Q: The target is an aminoglycoside adenylyltransferase from the Patescibacteria group.

Target sequence: MTVNKYTRQLEDLALRIAKAAKESKKDYFIGGGLAIDFFYGQITRNHHDIDFHPILEDTVWWIEWFKSRGYKVTNRLDPKFPETWRVYNFEGEAIIDMWPLQQENGVLLINCEGKYVDAGRYWKETKLVDYKKVDIRIENPQRVLEQKTRHASQSQKYRRVDLHDFKLLGKEPK

Starting binder: SFETLVELFRRFQRNPGNLEFARELYRRLKRQLAEDEDDDDDDDEEAFRNIRLLRKMTDEVKLFLYSNQ

Computed backbone of the complex, before any changes:
Amino acid sequence: MTVNKYTRQLEDLALRIAKAAKESKKDYFIGGGLAIDFFYGQITRNHHDIDFHPILEDTVWWIEWFKSRGYKVTNRLDPKFPETWRVYNFEGEAIIDMWPLQQENGVLLINCEGKYVDAGRYWKETKLVDYKKVDIRIENPQRVLEQKTRHASQSQKYRRVDLHDFKLLGKEPK
Amino acid sequence: SFETLVELFRRFQRNPGNLEFARELYRRLKRQLAEDEDDDDDDDEEAFRNIRLLRKMTDEVKLFLYSNQ
Repeated sequence: MTVNKYTRQLEDLALRIAKAAKESKKDYFIGGGLAIDFFYGQITRNHHDIDFHPILEDTVWWIEWFKSRGYKVTNRLDPKFPETWRVYNFEGEAIIDMWPLQQENGVLLINCEGKYVDAGRYWKETKLVDYKKVDIRIENPQRVLEQKTRHASQSQKYRRVDLHDFKLLGKEPK
Repeated sequence: SFETLVELFRRFQRNPGNLEFARELYRRLKRQLAEDEDDDDDDDEEAFRNIRLLRKMTDEVKLFLYSNQ
């Protein structure tokens, strides 16, 4: 398979995010399918967006960072998760889902309907990987696979790309 | 059905004042997007492009509906 130009733009943007975060000493991690590819060491399939998790107190800083580079940033308008954003490229495509998380003693919290609840993710479980000579912090791949299992239980079907990710890591979907 | 949704979206853009039409369009876009994302074949360039367009259309109608609540 050939990795398309759109996915290469996501890869490049993720590398720039990682560099900006390191330079500015901002905590974050990349989740979703891109985290699995970064863990594996190469882009193995096409992706639709970057799942980006900055620390909640840095949200405005990141919004301004994206806007200063010409991206459009809007709130996702999700009543369940009100502190979430999308970032759009010049062509109007939603290239980032930005889901900031509040850190409290290593536990990550998310605003759910006005209350901060356990996001089911832990800072100490994230991994720092060396990808193309850039240090990228990623969500633990096992946690990413668990999210794909939860999606499949709700939809009663694994997505084709999720089955790819299980196979890539030598794991069996349930 | 994708071409139908694109035509309905064009109608929305020409006359966005019909809130009932916009709500129904949003519901259909969300449903189609979820179905297409579940069956996403990332090697199929047309299918990949259609998902991107569905995401864009869905977001645009959502923003309109939010602004007119």

A: All the structures and changes in binding discussed here are computed predictions, not measurements.

Q: The first candidate is D42T. The binder's D42, in a loop, hydrogen-bonds with target N46 and rests against it and V161. What happens?

A: The mutation is predicted to be harmless, with no real gain, so the starting design remains the parent. T42 keeps a backbone hydrogen bond to N46 but loses the other bond and the V161 contact. The carboxylate seems dispensable here.

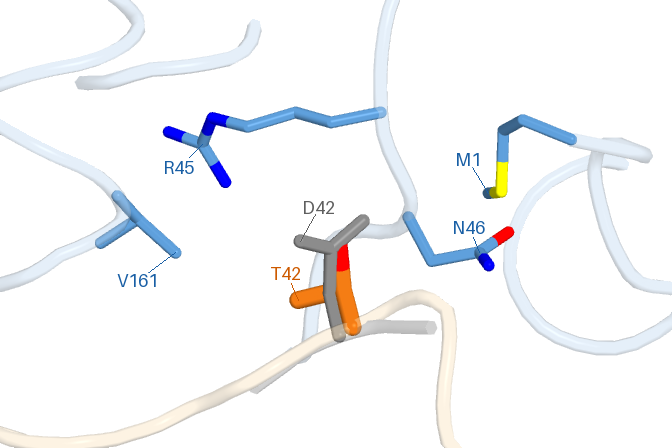
Binder mutation D42T, with the old side chain in gray, the new one in orange, and target M1, R45, N46 and V161 in blue. Each close-up shows one of several predicted models, with close polar atoms joined by dashes; the discussion ignores those that don't recur across predictions.

Q: What about D39L with D43N? D39, in the binder's second helix, forms a salt bridge with target K157, and loop residue D43 lies against target M1.

A: The calculation disfavors the pair, and it is dropped. Both new side chains only graze those partners. Leucine cannot pair with lysine's charge, a plausible cost, though the two mutations cannot be judged separately.

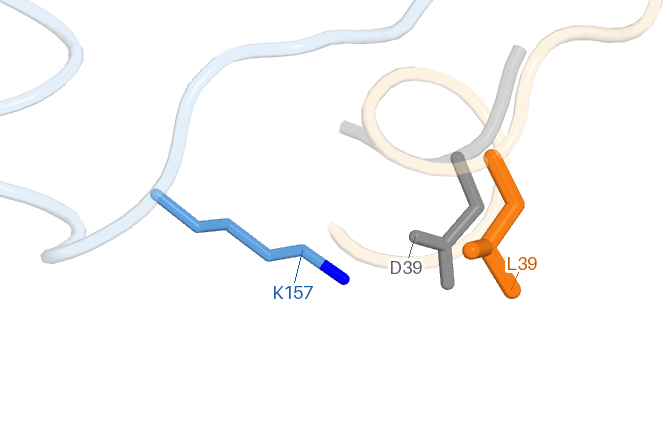
Binder mutation D39L beside target K157.

Q: D59, in the binder's third helix, has a salt bridge to target R86 and a hydrogen bond to Y88. How does D59R fare?

A: It is predicted to destabilize the complex severely and is discarded. No reliable bound arrangement emerges, so its contacts are unknown. Placing a long, positive side chain beside R86 probably turns an attraction into a repulsion.

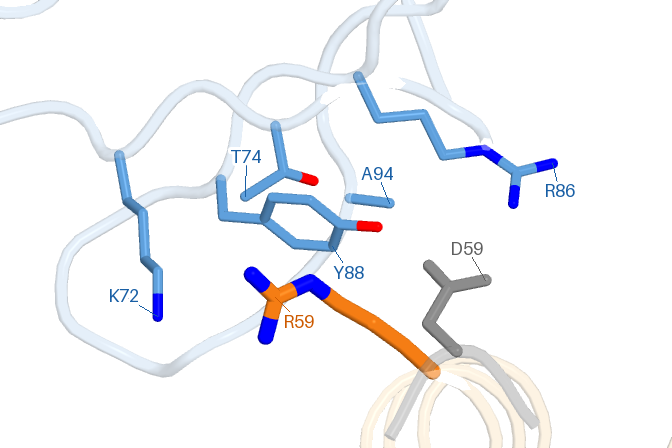
Binder mutation D59R with target T74, R86 and Y88.

Q: Take D40N with R55M. The binder's loop residue D40 hydrogen-bonds to target H48. R55, in the third helix, pairs with target D49 and bonds to the backbone of A94, while sitting near the like charge of R86.

A: Together they are predicted to be harmful, so the parent stands. N40 and M55 make only glancing contacts. Methionine removes the repulsion from R86 but can supply neither the salt bridge nor the hydrogen bond. That may outweigh the relief, although the lost bond to H48 could also matter.

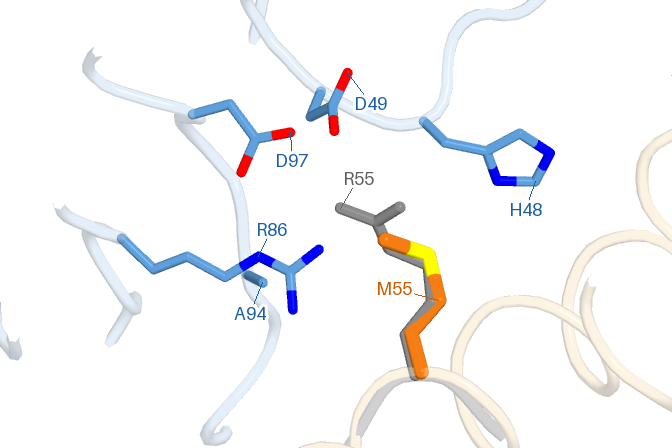
Binder mutation R55M with target H48, D49, R86 and A94.

Q: And D40E with D42V? These change the binder's loop where it meets target H48 and, at position 42, N46 and V161.

A: This candidate is favored by the calculation and becomes the parent. E40 keeps the hydrogen bond to H48 and now also lies against that residue. V42 retains a backbone bond to N46 and touches both N46 and V161. Glutamate's extra reach and valine's nonpolar surface may each improve the fit, but neither can take sole credit.

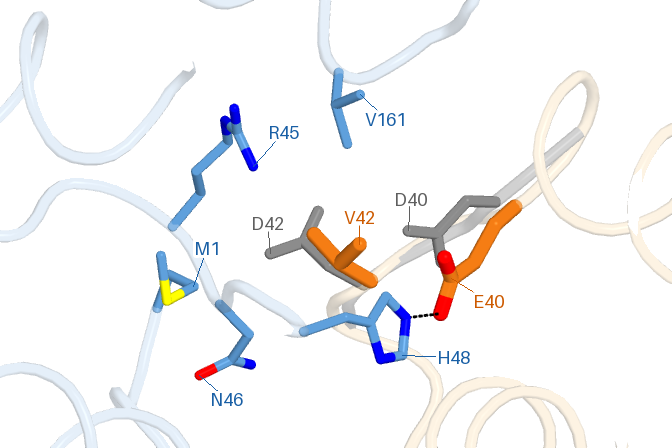
Binder mutations D40E and D42V with target N46, H48 and V161.

Q: L63, in the binder's third helix, only brushes target L77. What does L63Y do?

A: It is predicted to stabilize the complex and is carried forward. Y63 lies against target T74 and L77 and hydrogen-bonds to T74 and the backbone of N75. A larger ring tipped with a hydroxyl seems to reach surface that leucine leaves unused.

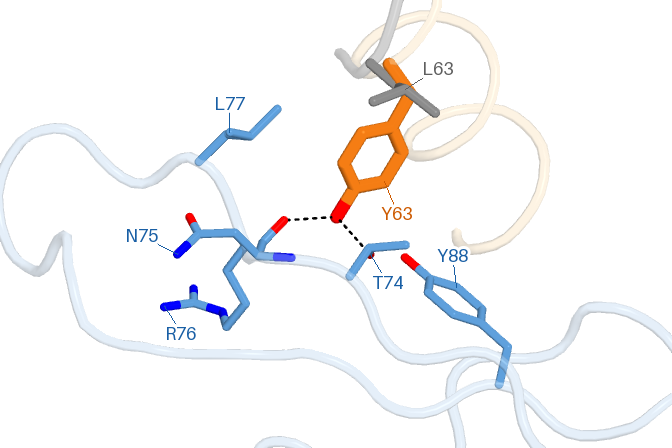
Binder mutation L63Y with target T74, N75 and L77.

Q: Next is D38T, in the binder's second helix. In the parent, D38 hydrogen-bonds to target H151 and leans on R159.

A: The mutation is predicted to be helpful and joins the parent. T38 gives up H151 but nestles against K157 and R159, and its backbone bonds to that of target R160. Replacing the aspartate may let the binder's main chain settle closer to this target loop.

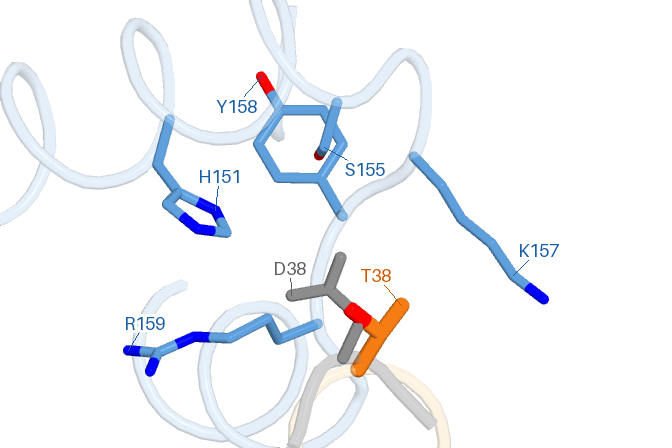
Binder mutation D38T with target H151, K157 and R159.

Q: How about E37S with D59E? The binder's E37, in the second helix, hardly reaches target R159, while D59 holds R86 and Y88.

A: The calculation sees little difference, and the parent is kept. S37 stays just as marginal, and E59 preserves both the salt bridge and the hydrogen bond. Position 59 appears to accept either acid.

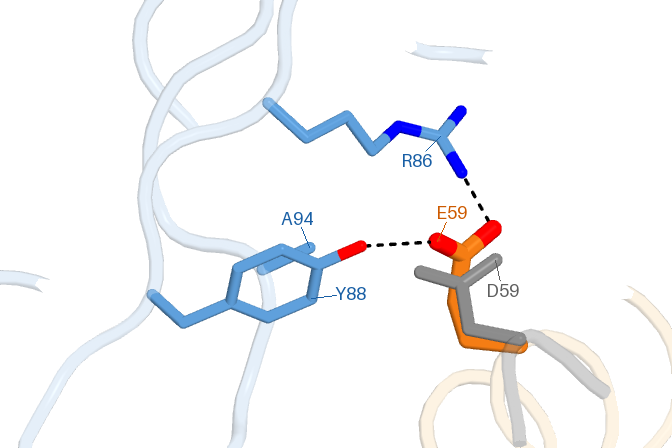
Binder mutation D59E with target R86 and Y88.

Q: Another candidate combines D39E and D59P, altering the binder's salt bridges to target K157 and R86. What is the result?

A: It is strongly disfavored by the calculation and set aside. E39 touches K157 without a salt bridge, and P59 touches target L77 but loses R86 and Y88. Proline also lacks the backbone hydrogen that a helix needs. It is the likelier culprit, given the outcome of D59R, but D39E may contribute.

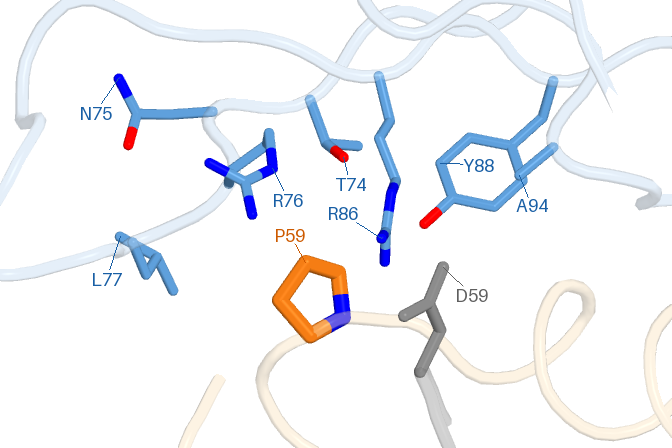
Binder mutation D59P with target L77, R86 and Y88.

Q: The binder's T38 sits against target K157 and R159, with its backbone bonded to R160. What comes of T38M?

A: The change is predicted to be neutral, so threonine stays. M38 makes the same contacts. A backbone bond can survive quite different side chains, which suggests that the earlier gain does not depend on threonine's hydroxyl.

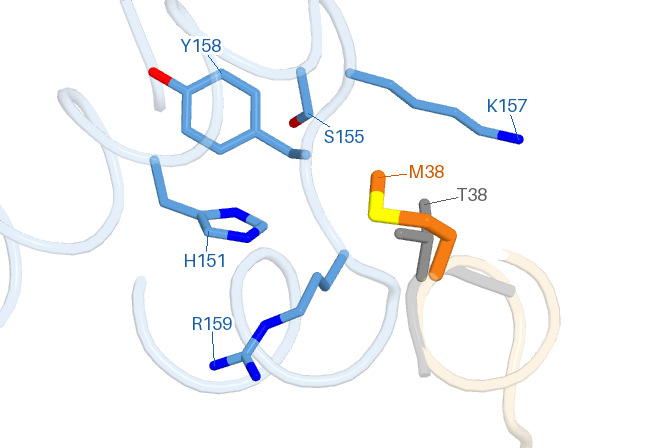
Binder mutation T38M with target K157 and R159.

Q: And V42T? In the current parent's model, the binder's V42 lies among target M1, R45, V161 and H164.

A: It is predicted to be harmless but no improvement, and valine is retained. T42 exchanges those contacts for hydrogen bonds and close contact with target N46. The two similarly shaped side chains seem to find different, roughly equivalent ways to sit.

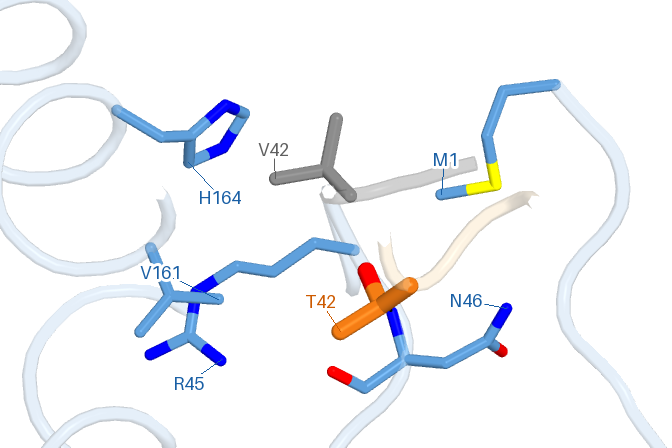
Binder mutation V42T with target M1, R45, N46, V161 and H164.

Q: Consider D43G with K62F. The binder's D43 touches target M1. K62, in the third helix, rests on target L77 and hydrogen-bonds to the backbone of R76 and L77.

A: The pair is predicted to stabilize the complex, making this the new parent. G43 nearly lets go of M1, and F62 lies on L77 without lysine's bonds. Elsewhere, binder E45 gains hydrogen bonds to target N4 and N46, while Y63 loses its bond to T74. Glycine may free the loop to reposition E45, and an aromatic ring suits leucine, but their shares are unknown.

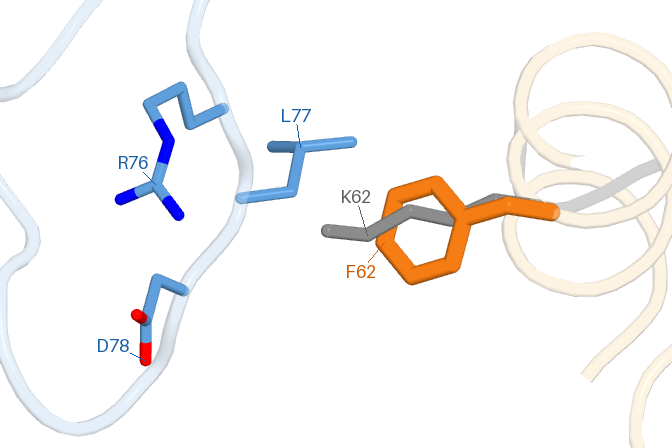
Binder mutation K62F with target R76 and L77.

Q: What of E40D with Y63D? The binder's E40 bonds to target H48, and Y63 covers T74 and L77 while bonding to the backbone of N75.

A: These are predicted to be very harmful and are not kept. D40 still bonds to H48, but D63 scarcely reaches L77, and binder E45 loses both its hydrogen bonds. A short, charged side chain is probably a poor substitute for the ring, though E40D may share the blame.

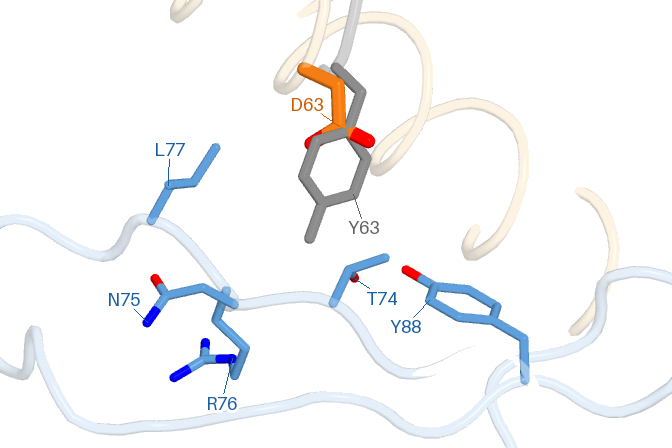
Binder mutation Y63D with target T74, N75 and L77.

Q: The binder's F62 rests on target L77. How does F62H compare?

A: The calculation rates it about even, so phenylalanine remains. H62 keeps the L77 contact and restores hydrogen bonds to the backbone of target R76 and L77. Those bonds may just offset the loss of nonpolar surface, leaving either ring acceptable.

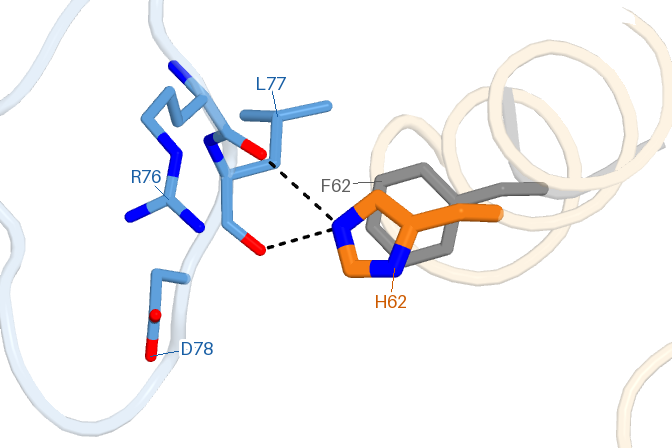
Binder mutation F62H with target R76 and L77.

Q: Now E40D comes with F48L. Binder E40 bonds to target H48, and binder F48, in the third helix, fits among target N4, Y6, N46, H47 and H48.

A: This combination is predicted to destabilize the complex greatly and is rejected. The model cannot place the binder with confidence, so there are no new contacts to read. Leucine may fail to fill the space the ring occupies. However, E40D appears in both this candidate and the Y63D one, so its own cost is unresolved.

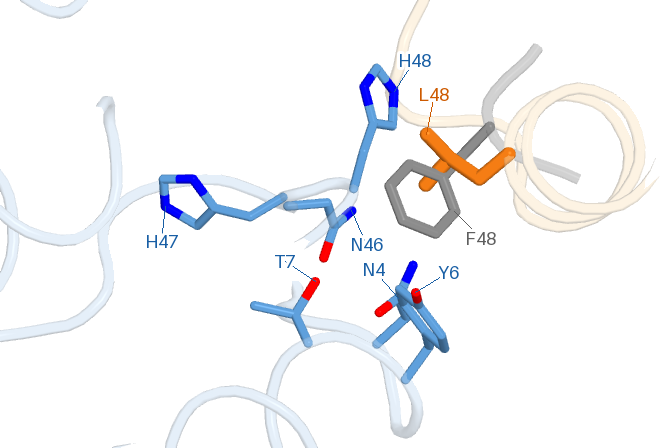
Binder mutation F48L with target N4, Y6, N46, H47 and H48.

Q: What happens with D41N and E45D? The binder's loop residue D41 has a salt bridge to target R160, and E45, in the third helix, bonds to target N4 and N46.

A: Predicted binding is essentially unchanged, and the parent stays. N41 trades the salt bridge for a hydrogen bond to R160, while the shorter D45 loses both bonds. The contacts don't explain why this costs so little, but it casts doubt on E45 as the source of the earlier gain.

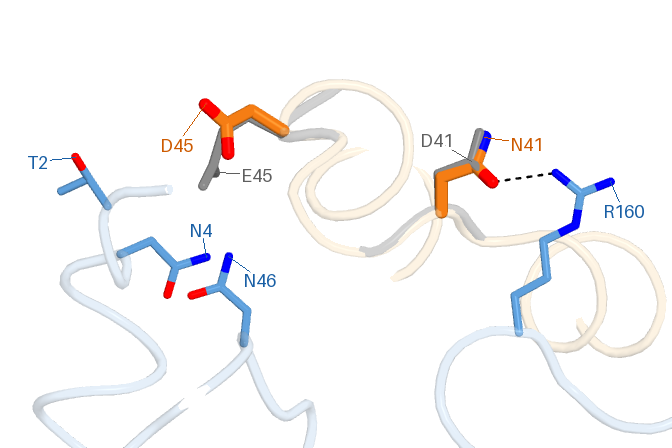
Binder mutations D41N and E45D with target N4, N46 and R160.

Q: Which design is best overall?

A: It is the parent carrying D38T, D40E, D42V, D43G, K62F and L63Y. The calculation favors it greatly over the start and models its interface with confidence.

Final binder: SFETLVELFRRFQRNPGNLEFARELYRRLKRQLAEDETDEDVGDEEAFRNIRLLRKMTDEVFYFLYSNQ

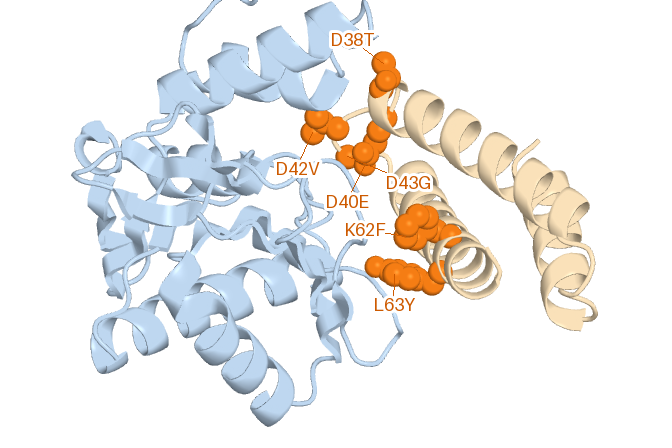
The whole final complex, with the target in pale blue, the binder in pale orange, and side chains that differ from the start as orange spheres.

Q: What does this target want from a binder?

A: Along the binder's third helix, the predictions favor an acid at 59 facing target R86 and Y88, tyrosine at 63 over T74 and L77, and a ring such as phenylalanine or histidine at 62. They also support keeping F48 in its niche by target Y6 and H48, and R55 paired with target D49, though both were changed only alongside position 40.

In the binder's second helix and loop, they favor an uncharged residue at 38, with its backbone bonded to target R160, aspartate at 39 for K157, and glutamate at 40 for H48. Position 42 accepts valine or threonine, and glycine at 43 is favored together with F62.

The clearest thing to avoid is arginine at 59. On the evidence of paired mutations, the predictions also argue against proline there, against shrinking the aromatic side chains at 48 and 63, and against removing the charges at 39 and 55.